The binder covers a broad, largely hydrophobic surface of FliW, a flagellar assembly factor from Bacillaceae, including an exposed strand edge and neighbouring loops. All structures and binding effects described here are computed, not measured.

Target sequence: MHIETKYHGTVTVTNEQCLQFNNGIPSFEEEKTFALLPFGEEATPFYILQSTNEPGLAFVVMTPFTFFPDYEAKLSDQTVEDLAIADPAEVQLLVILTLKDTLQASTANLRGPIVVNTRTREAKQIALTETDYHTRHPLEAAQPAGQKGE

Starting binder sequence: QSDANPPLEFVEDEDGYVVVRPARPLPPGAFRRARRILRRIIRRLRRLARRMGFNTLAFSALFQ

Backbone model:
């Protein structure tokens, strides 16, 4: 499958790279399909989440645990039902980054993770409640306690 | 490279909600590697932003 992107032109994507957001993403409710694309050929915790229909709409996302090892996502019963979540092996969590000119100025949306069912390829951005997580959580404040010299 | 998508586990909190978290700690050095990679990504995106006529990188949840 070929998709148009504003910054990289036409990109070939597989069905396994496409995620279905049945209700879109907040503020983009009409965008139902995004491709989850890696940066380059190596496996990293970072991806581009690119709209398959709107070339100028993309997010940089990451697996949160490398920066936030204690991160937990509390799922409502509705989320578990909507995504048909039954097995942790079928779940992937991603968080949207706000990247600035430096890592020090950059943040992650820990309050609004994207939950993916990897079996069905359905996804949803949720809003965590009763949490100290922020929508603009600093990445440089992520250093785990007890790690020194890193 | 197992830190790119680590195994997850479900636990139940005291109210019965499903909580998703890593099944085990990530390997040593995962944070340092991720920081180095993200700095490289930021540098790459800054170059792209300059080619598009922008003086600063400010990527968020949205492109306009």
């Amino acid at each position: 499958m070929h998709i148009e992107t504003k910054y990289h032109g036409t990109v070939t994507v597989t069905n396994e790279q496409c995620l279905q957001f049945n209700n879109g993403i907040p503020s983009f409710e009409e965008e139902k399909t995004f491709a989850l694309l890696p940066f380059g050929e190596e496996a990293t915790p970072f991806y581009i989440l690119q709209s398959t229909n709107e070339p100028g709409l993309a997010f940089v996302v990451m697996t949160p645990f490398t920066f936030f090892p204690d991160y937990e996502a509390k799922l409502s019963d509705q989320t578990v039902e909507d995504l048909a979540i039954a097995d942790p092996a079928e779940v992937q969590l991603l968080v949207i980054l706000t990247l600035k000119d430096t890592l020090q100025a950059s943040t992650a949306n820990l309050r609004g993770p994207i939950v993916v069912n990897t079996r069905t390829r359905e996804a949803k951005q949720i809003a965590l409640t009763e949490t100290d997580y922020h929508t603009r959580h600093p990445l440089e404040a992520a250093q785990p306690a007890g790690q020194k010299g890193e | 490279q197992s830190d790119a998508n680590p195994p997850l586990e479900f636990v139940e909190d005291e109210d019965g909600y499903v909580v998703v978290r890593p099944a085990r700690p990530l390997p040593p050095g995962a944070f340092r590697r991720a920081r180095r990679i993200l700095r490289r990504i930021i540098r790459r995106l800054r170059r792209l932003a300059r080619r598009m006529g922008f003086n600063t990188l400010a990527f968020s949840a949205l492109f306009q």

This 64-residue minibinder, with two strands and two helices, is the initial running best. Swapped residues are always the binder's, and the partners they touch are the target's.

## Variant 1: strand and long helix

The swaps are Asp15Tyr, Val20Tyr, Leu38Asn and Arg46Lys. Val20, in the second strand, touches target Leu75 and Leu93. Leu38, in the long first helix, meets a hydrophobic patch around Phe46, Phe67 and Leu103.

With these swaps, the binder is expected to bind far less tightly. No reliable pose emerges, so the cause is uncertain: tyrosine may be too bulky, or asparagine too polar.

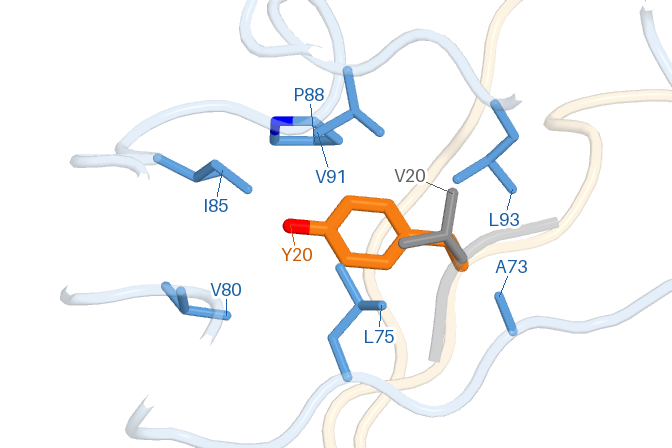
Val20Tyr near target Leu75 and Leu93, with the old side chain gray, the new one orange and target residues blue. In every panel, a dashed line is a polar contact in that particular model; a bond that most other predictions lack is treated as absent in the text.

## Variant 2: the opening loop

Ala4Leu and Pro6Val come with Thr56Arg and Ala61Ser. Ala4 lies against target Ala43 to Pro45 and hydrogen-bonds to Thr63, while Pro6 touches Phe65.

Scored against the target, this variant shows a predicted loss in affinity. Leu4 keeps Pro45 but shifts its backbone bond to Thr66, and Val6 has no stable partner. The loop may need compact, rigid residues to settle.

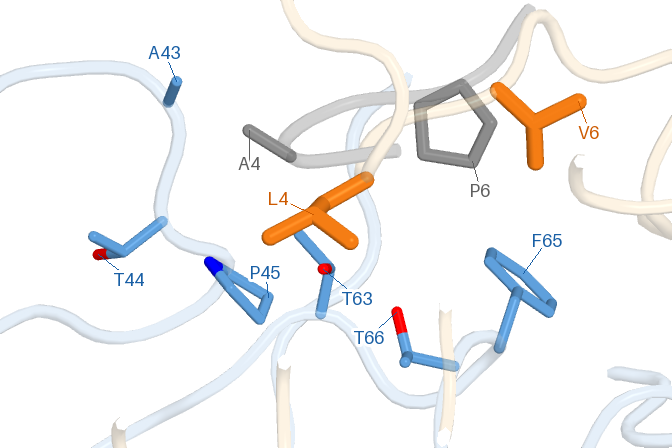
Ala4Leu and Pro6Val near target Pro45, Thr63, Phe65 and Thr66.

## Variant 3: the first strand

The swaps are Phe10Leu, Asp13Asn, Ala30Leu and Ala61Asp. Phe10 covers target Ile85, Asp87, Pro88 and Val91, and Asp13 forms a salt bridge with Lys74.

According to the prediction, this variant binds worse than the running best. Leu10 reaches only Pro88 and Val91, and neutral Asn13 loses the salt bridge. The missing charge pair is a plausible cause, though not an isolated one.

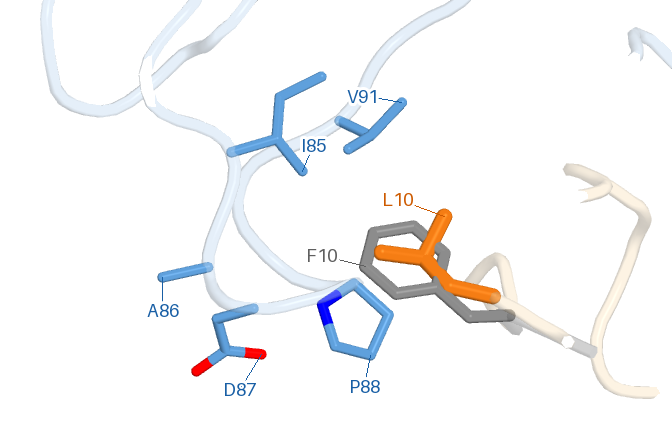
Phe10Leu beside target Ile85, Pro88 and Val91.

## Variant 4: beside Phe65 and Phe67

Pro22Leu changes a strand residue touching target Phe65, and Phe31Tyr a helix residue touching Phe67.

With this pair, the binder is expected to bind more tightly, and it becomes the running best. Both contacts persist, and the tyrosine hydroxyl adds a hydrogen bond to target Glu140. Binder Arg33 also gains Glu42 and Ala43, and Ala4 bonds to Tyr47. Either swap could be responsible.

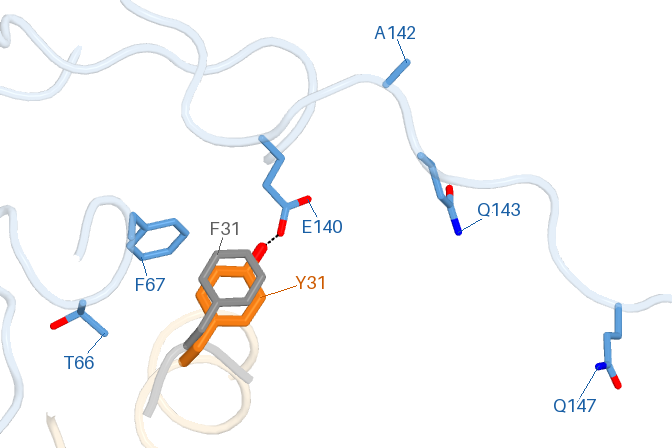
Phe31Tyr near target Phe67 and Glu140.

## Variant 5: side-chain size

Phe10Leu returns with Val20Ala, Ile37Ala and Leu62Met. Val20 pairs its backbone with target Ala73, Ile37 touches Thr44 and Phe46, and Leu62 bonds to the Ala58 backbone.

The modelled result is essentially no change in affinity. Ala20 loses Leu75 and Leu93 but keeps the pairing, while binder Leu8 picks up Leu93. Ala37 retains both partners. The backbone at position 20 seems to matter more than a large side chain.

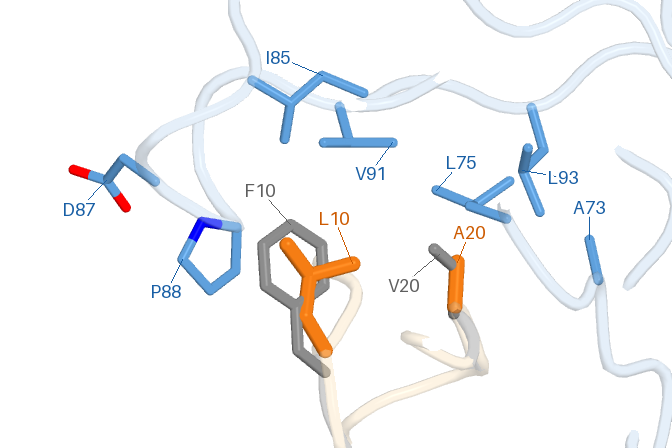
Phe10Leu and Val20Ala near target Ala73, Pro88, Val91 and Leu93.

## Variant 6: strand edge and helix ends

The swaps are Val18Thr, Tyr31Phe, Leu48Ala and Asn55Lys. Val18 pairs with target Leu75 and touches Val80, Tyr31 bonds to Glu140, and Leu48 meets Tyr7.

According to the prediction, this variant binds much like the running best. Thr18 keeps the pairing, but those contacts with Val80, Glu140 and Tyr7 go. The Tyr31 hydroxyl therefore looks dispensable.

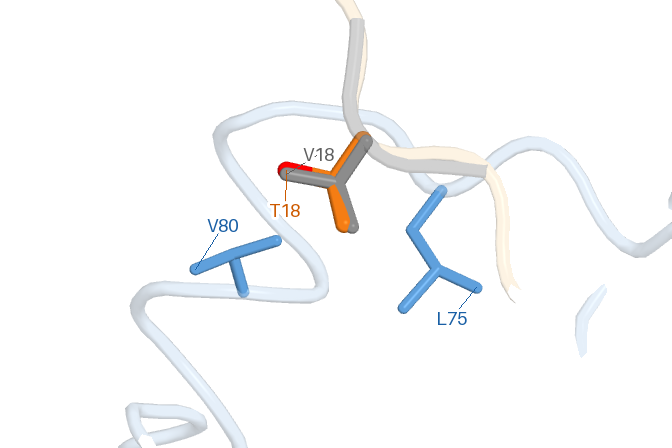
Val18Thr beside target Leu75 and Val80.

## Variant 7: the middle of the helix

Leu38Gly and Arg39His join Ala61Asn and Gln64Met. Leu38 touches target Phe46, Phe67, Leu99 and Leu103, and Arg39 also meets Leu103.

With these swaps, the binder is expected to bind about as tightly. Gly38 gives up most of its packing, His39 keeps Leu103, and Met64 gains Phe28. That gain may compensate, but the contacts do not readily explain such tolerance.

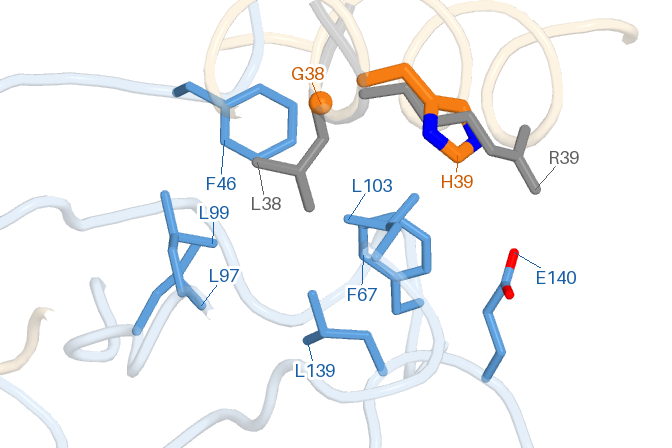
Leu38Gly and Arg39His near target Phe46, Phe67 and Leu103.

## Variant 8: four scattered sites

The swaps are Asp3Glu, Phe10Met, Leu48Ile and Ala61Arg. Phe10 covers the target patch around Pro88, Leu48 touches Tyr7, and Ala61 touches Phe59.

Against the target, the computed affinity is about unchanged. Met10 holds Ile85 and Pro88, Ile48 keeps Tyr7, and Arg61 has no lasting partner. Position 10 apparently accepts hydrophobic side chains without a ring.

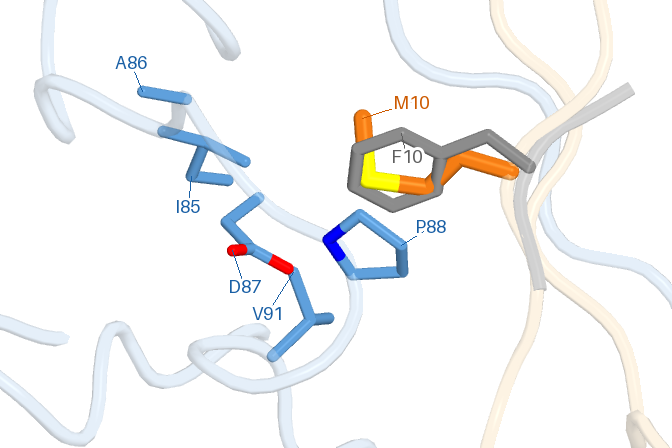
Phe10Met near target Ile85 and Pro88.

## Variant 9: the short helix

Leu62Ile and Phe63Glu accompany Val18Ala and Ile37Val. In the short second helix, Leu62 bonds to the target's Ala58 backbone and Phe63 touches Tyr7.

According to the prediction, this variant binds worse than the running best. Ile62 loses that bond and meets Phe59, while Glu63 only grazes Thr135. Ala18 also drops Val80. Replacing a ring with a charge may dislodge the tail from a hydrophobic surface.

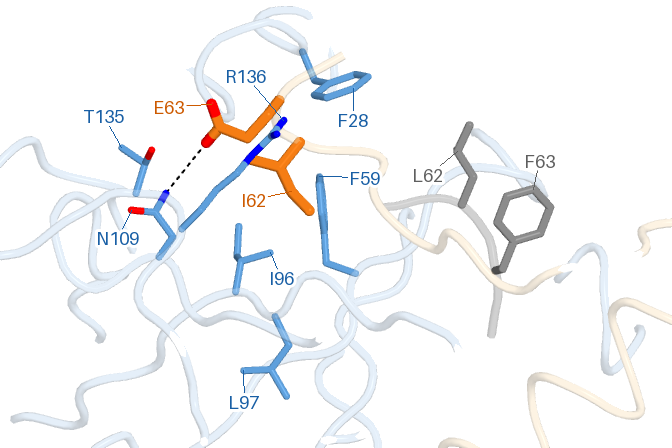
Leu62Ile and Phe63Glu near target Phe59 and Thr135, with the old binder laid onto the new pose.

## Variant 10: around Thr66

The swaps are Tyr17Asp, Leu26Thr, Ala34Phe and Ile41Leu. Tyr17 touches target Lys74, Leu26 covers Phe65 and Thr66, and Ala34 sits against Phe46, Thr66 and Phe67.

With these swaps, the binder is expected to bind less tightly. Asp17 forms a salt bridge with Lys74 but sits near the like-charged Asp77. Thr26 hardly reaches its partners, and Phe34 trades Phe67 for Thr44 and Pro45. Repulsion, lost packing or crowding could each contribute.

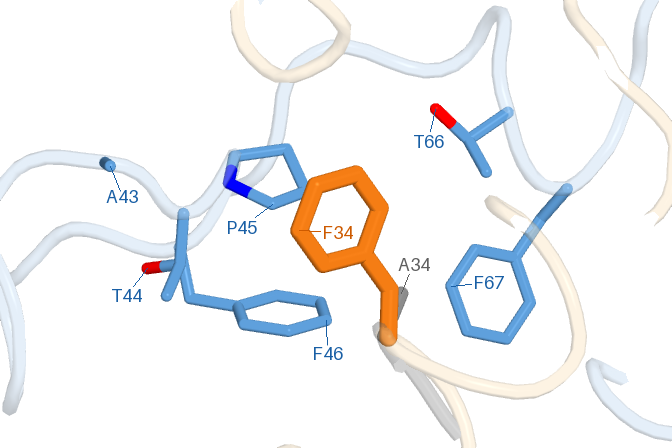
Ala34Phe near target Thr44, Pro45, Phe46 and Phe67.

## Variant 11: two arginines

Glu12Arg changes a strand residue with no regular partner. Ser60Arg replaces one that touches target Thr98 and bonds to the Leu97 backbone.

The prediction shows no real change in affinity. Arg12 stays free, and Arg60 merely brushes Phe28 and Glu54, suggesting that neither site is an anchor.

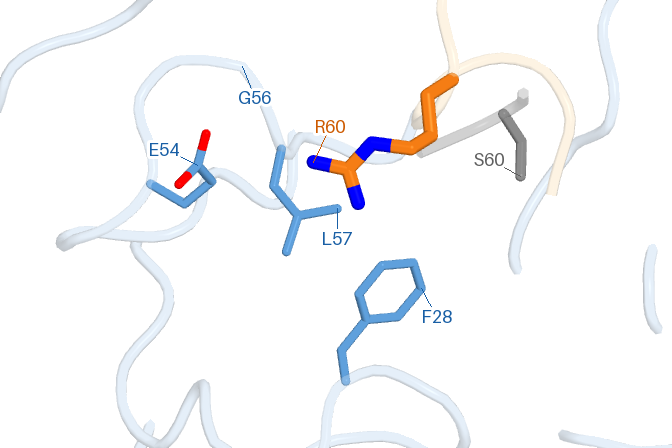
Ser60Arg near target Phe28 and Glu54, with the old binder laid onto the new pose.

## Variant 12: loops, strand and helix

The swaps are Asn5His, Val18Leu, Arg33Ala and Phe54Ile. Asn5 touches target Gln92, Val18 meets Leu75 and Val80, and Arg33 binds Glu42 and Ala43.

According to the prediction, this variant binds worse than the running best. His5 and Leu18 keep their partners, Ala33 loses both, and binder Ala4 releases Tyr47. Arg33's contacts also vanish in neutral variants, so the cause is unclear.

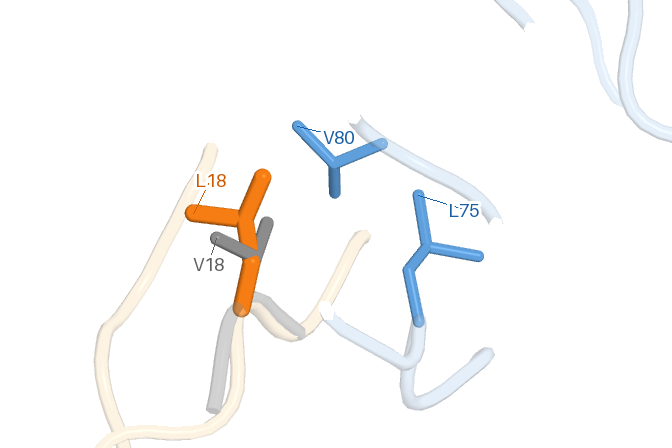
Val18Leu beside target Leu75 and Val80.

## Variant 13: both ends

Pro6Thr replaces a residue now touching target Thr63, and Leu62Val one bonded to Ala58.

With this pair, the binder is expected to bind less tightly. Val62 keeps the bond and adds Gly56 and Leu57. Thr6 moves to Phe65, while binder Ala4 and Asn5 lose Tyr47 and Gln92. Proline may brace this loop, or a β-branched residue may suit helical position 62 poorly.

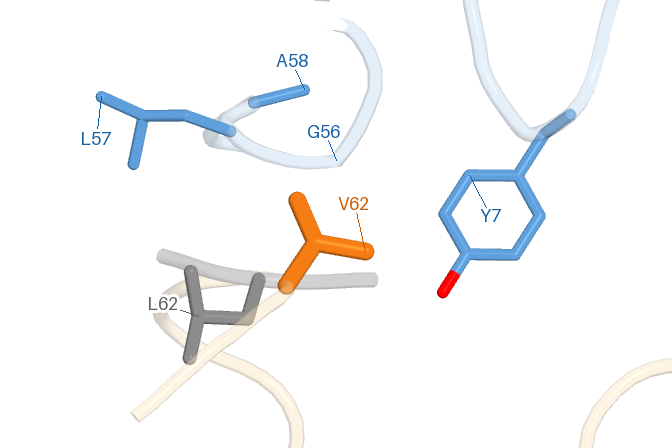
Leu62Val near target Gly56, Leu57 and Ala58.

## Variant 14: helix and connecting loop

The swaps are Arg33Val and Leu57Lys. Arg33 binds target Glu42 and Ala43, and Leu57 lies against Leu99 and Lys100.

Scored against the target, the variant has about the same predicted affinity. Neither new residue holds a contact, but binder Arg40 takes over the Glu42 salt bridge, perhaps compensating.

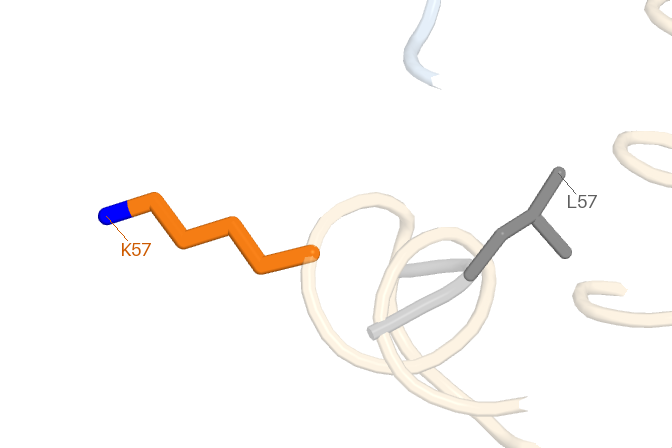
Leu57Lys, with the old binder laid onto the new pose and no target residue close enough to draw.

## Variant 15: two threonines

Val19Thr and Leu45Thr come with Asn5Gln and Arg39Lys. Val19 touches target Glu72 and Lys74, Leu45 grazes Val60 and Leu99, and Asn5 meets Gln92.

According to the prediction, this variant binds worse than the running best. Thr19 keeps only Glu72, Thr45 loses contact, and Gln5 slips back from Gln92. Several small losses may add up.

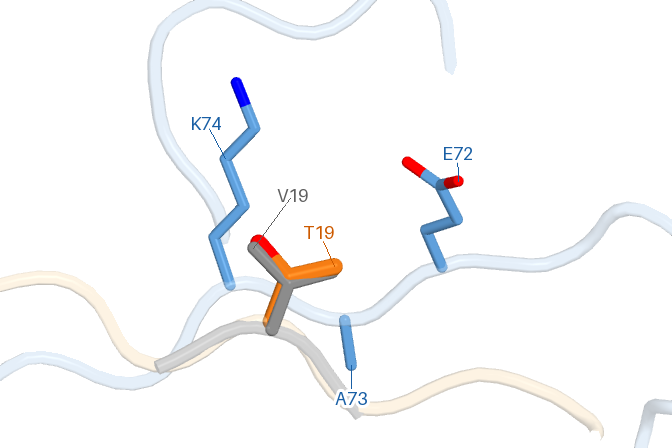
Val19Thr beside target Glu72 and Lys74.

## Variant 16: strand and short helix

Val18Thr and Val20Ala are combined with Ala58Asp and Phe59Thr. The valines pair with target Leu75 and Ala73, Ala58 grazes Lys100, and Phe59 has no stable partner in the running best.

With these swaps, the binder is expected to bind far more tightly, and it becomes the running best. Both pairings survive, and Asp58 rests against Lys100. Thr59 touches Val60 and Leu99 and hydrogen-bonds to the Leu97 and Leu99 backbone. Since both strand swaps appeared in neutral variants, anchoring at 58 and 59 is the likelier explanation, though it is not tested alone.

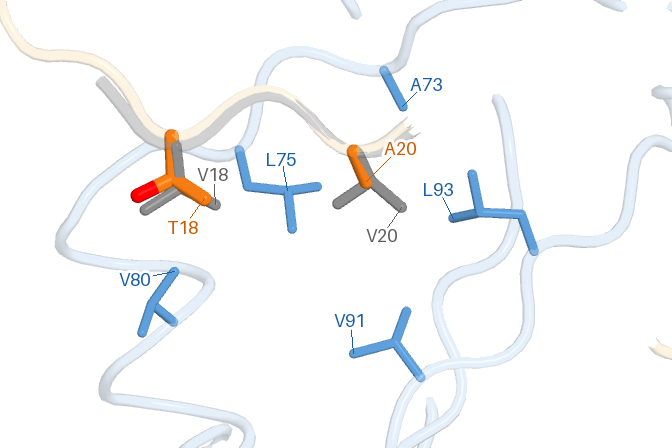
Val20Ala and Val18Thr near target Ala73, Leu75 and Leu93.

## What this target wants

The best design is variant 16, which also carries Pro22Leu and Phe31Tyr. It has a confidently modelled interface and is predicted to bind far better than the start.

Final binder sequence: QSDANPPLEFVEDEDGYTVARLARPLPPGAYRRARRILRRIIRRLRRLARRMGFNTLDTSALFQ

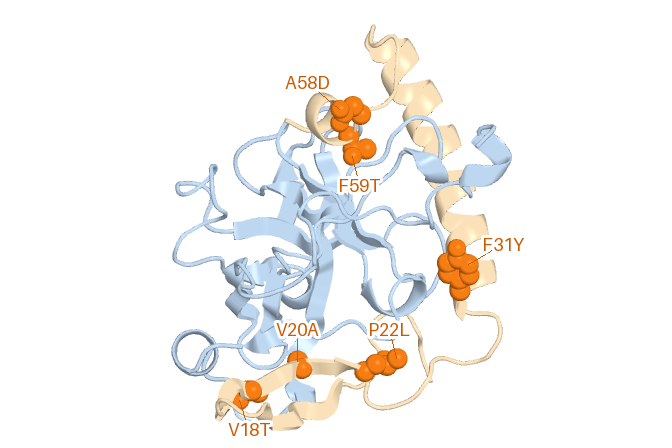
The final complex, with the target pale blue, the binder pale orange and side chains that differ from the start as orange spheres.

The predictions favor backbone pairing from binder positions 18 and 20 to target Leu75 and Ala73, where threonine and alanine suffice. They also favor a small hydrogen-bonding residue at 59, beside aspartate at 58, against target Leu97 to Lys100.

Hydrophobic binder residues at 8, 10, 22 and 26 cover the target's Phe65 and Val91 region. A ring at 31 meets Phe67, and nonpolar residues at 37, 38, 41 and 42 line the surface from Phe46 to Leu103, though 37 and 38 tolerate trimming. Binder Asp13, Arg21, Arg35 and Arg46 supply salt bridges.

The predictions argue against bulky rings at 20 or 34, asparagine at 38, acids at 17 or 63, β-branching at 62, and altering binder Ala4 to Pro6. Each warning rests on combined swaps, so none is individually established.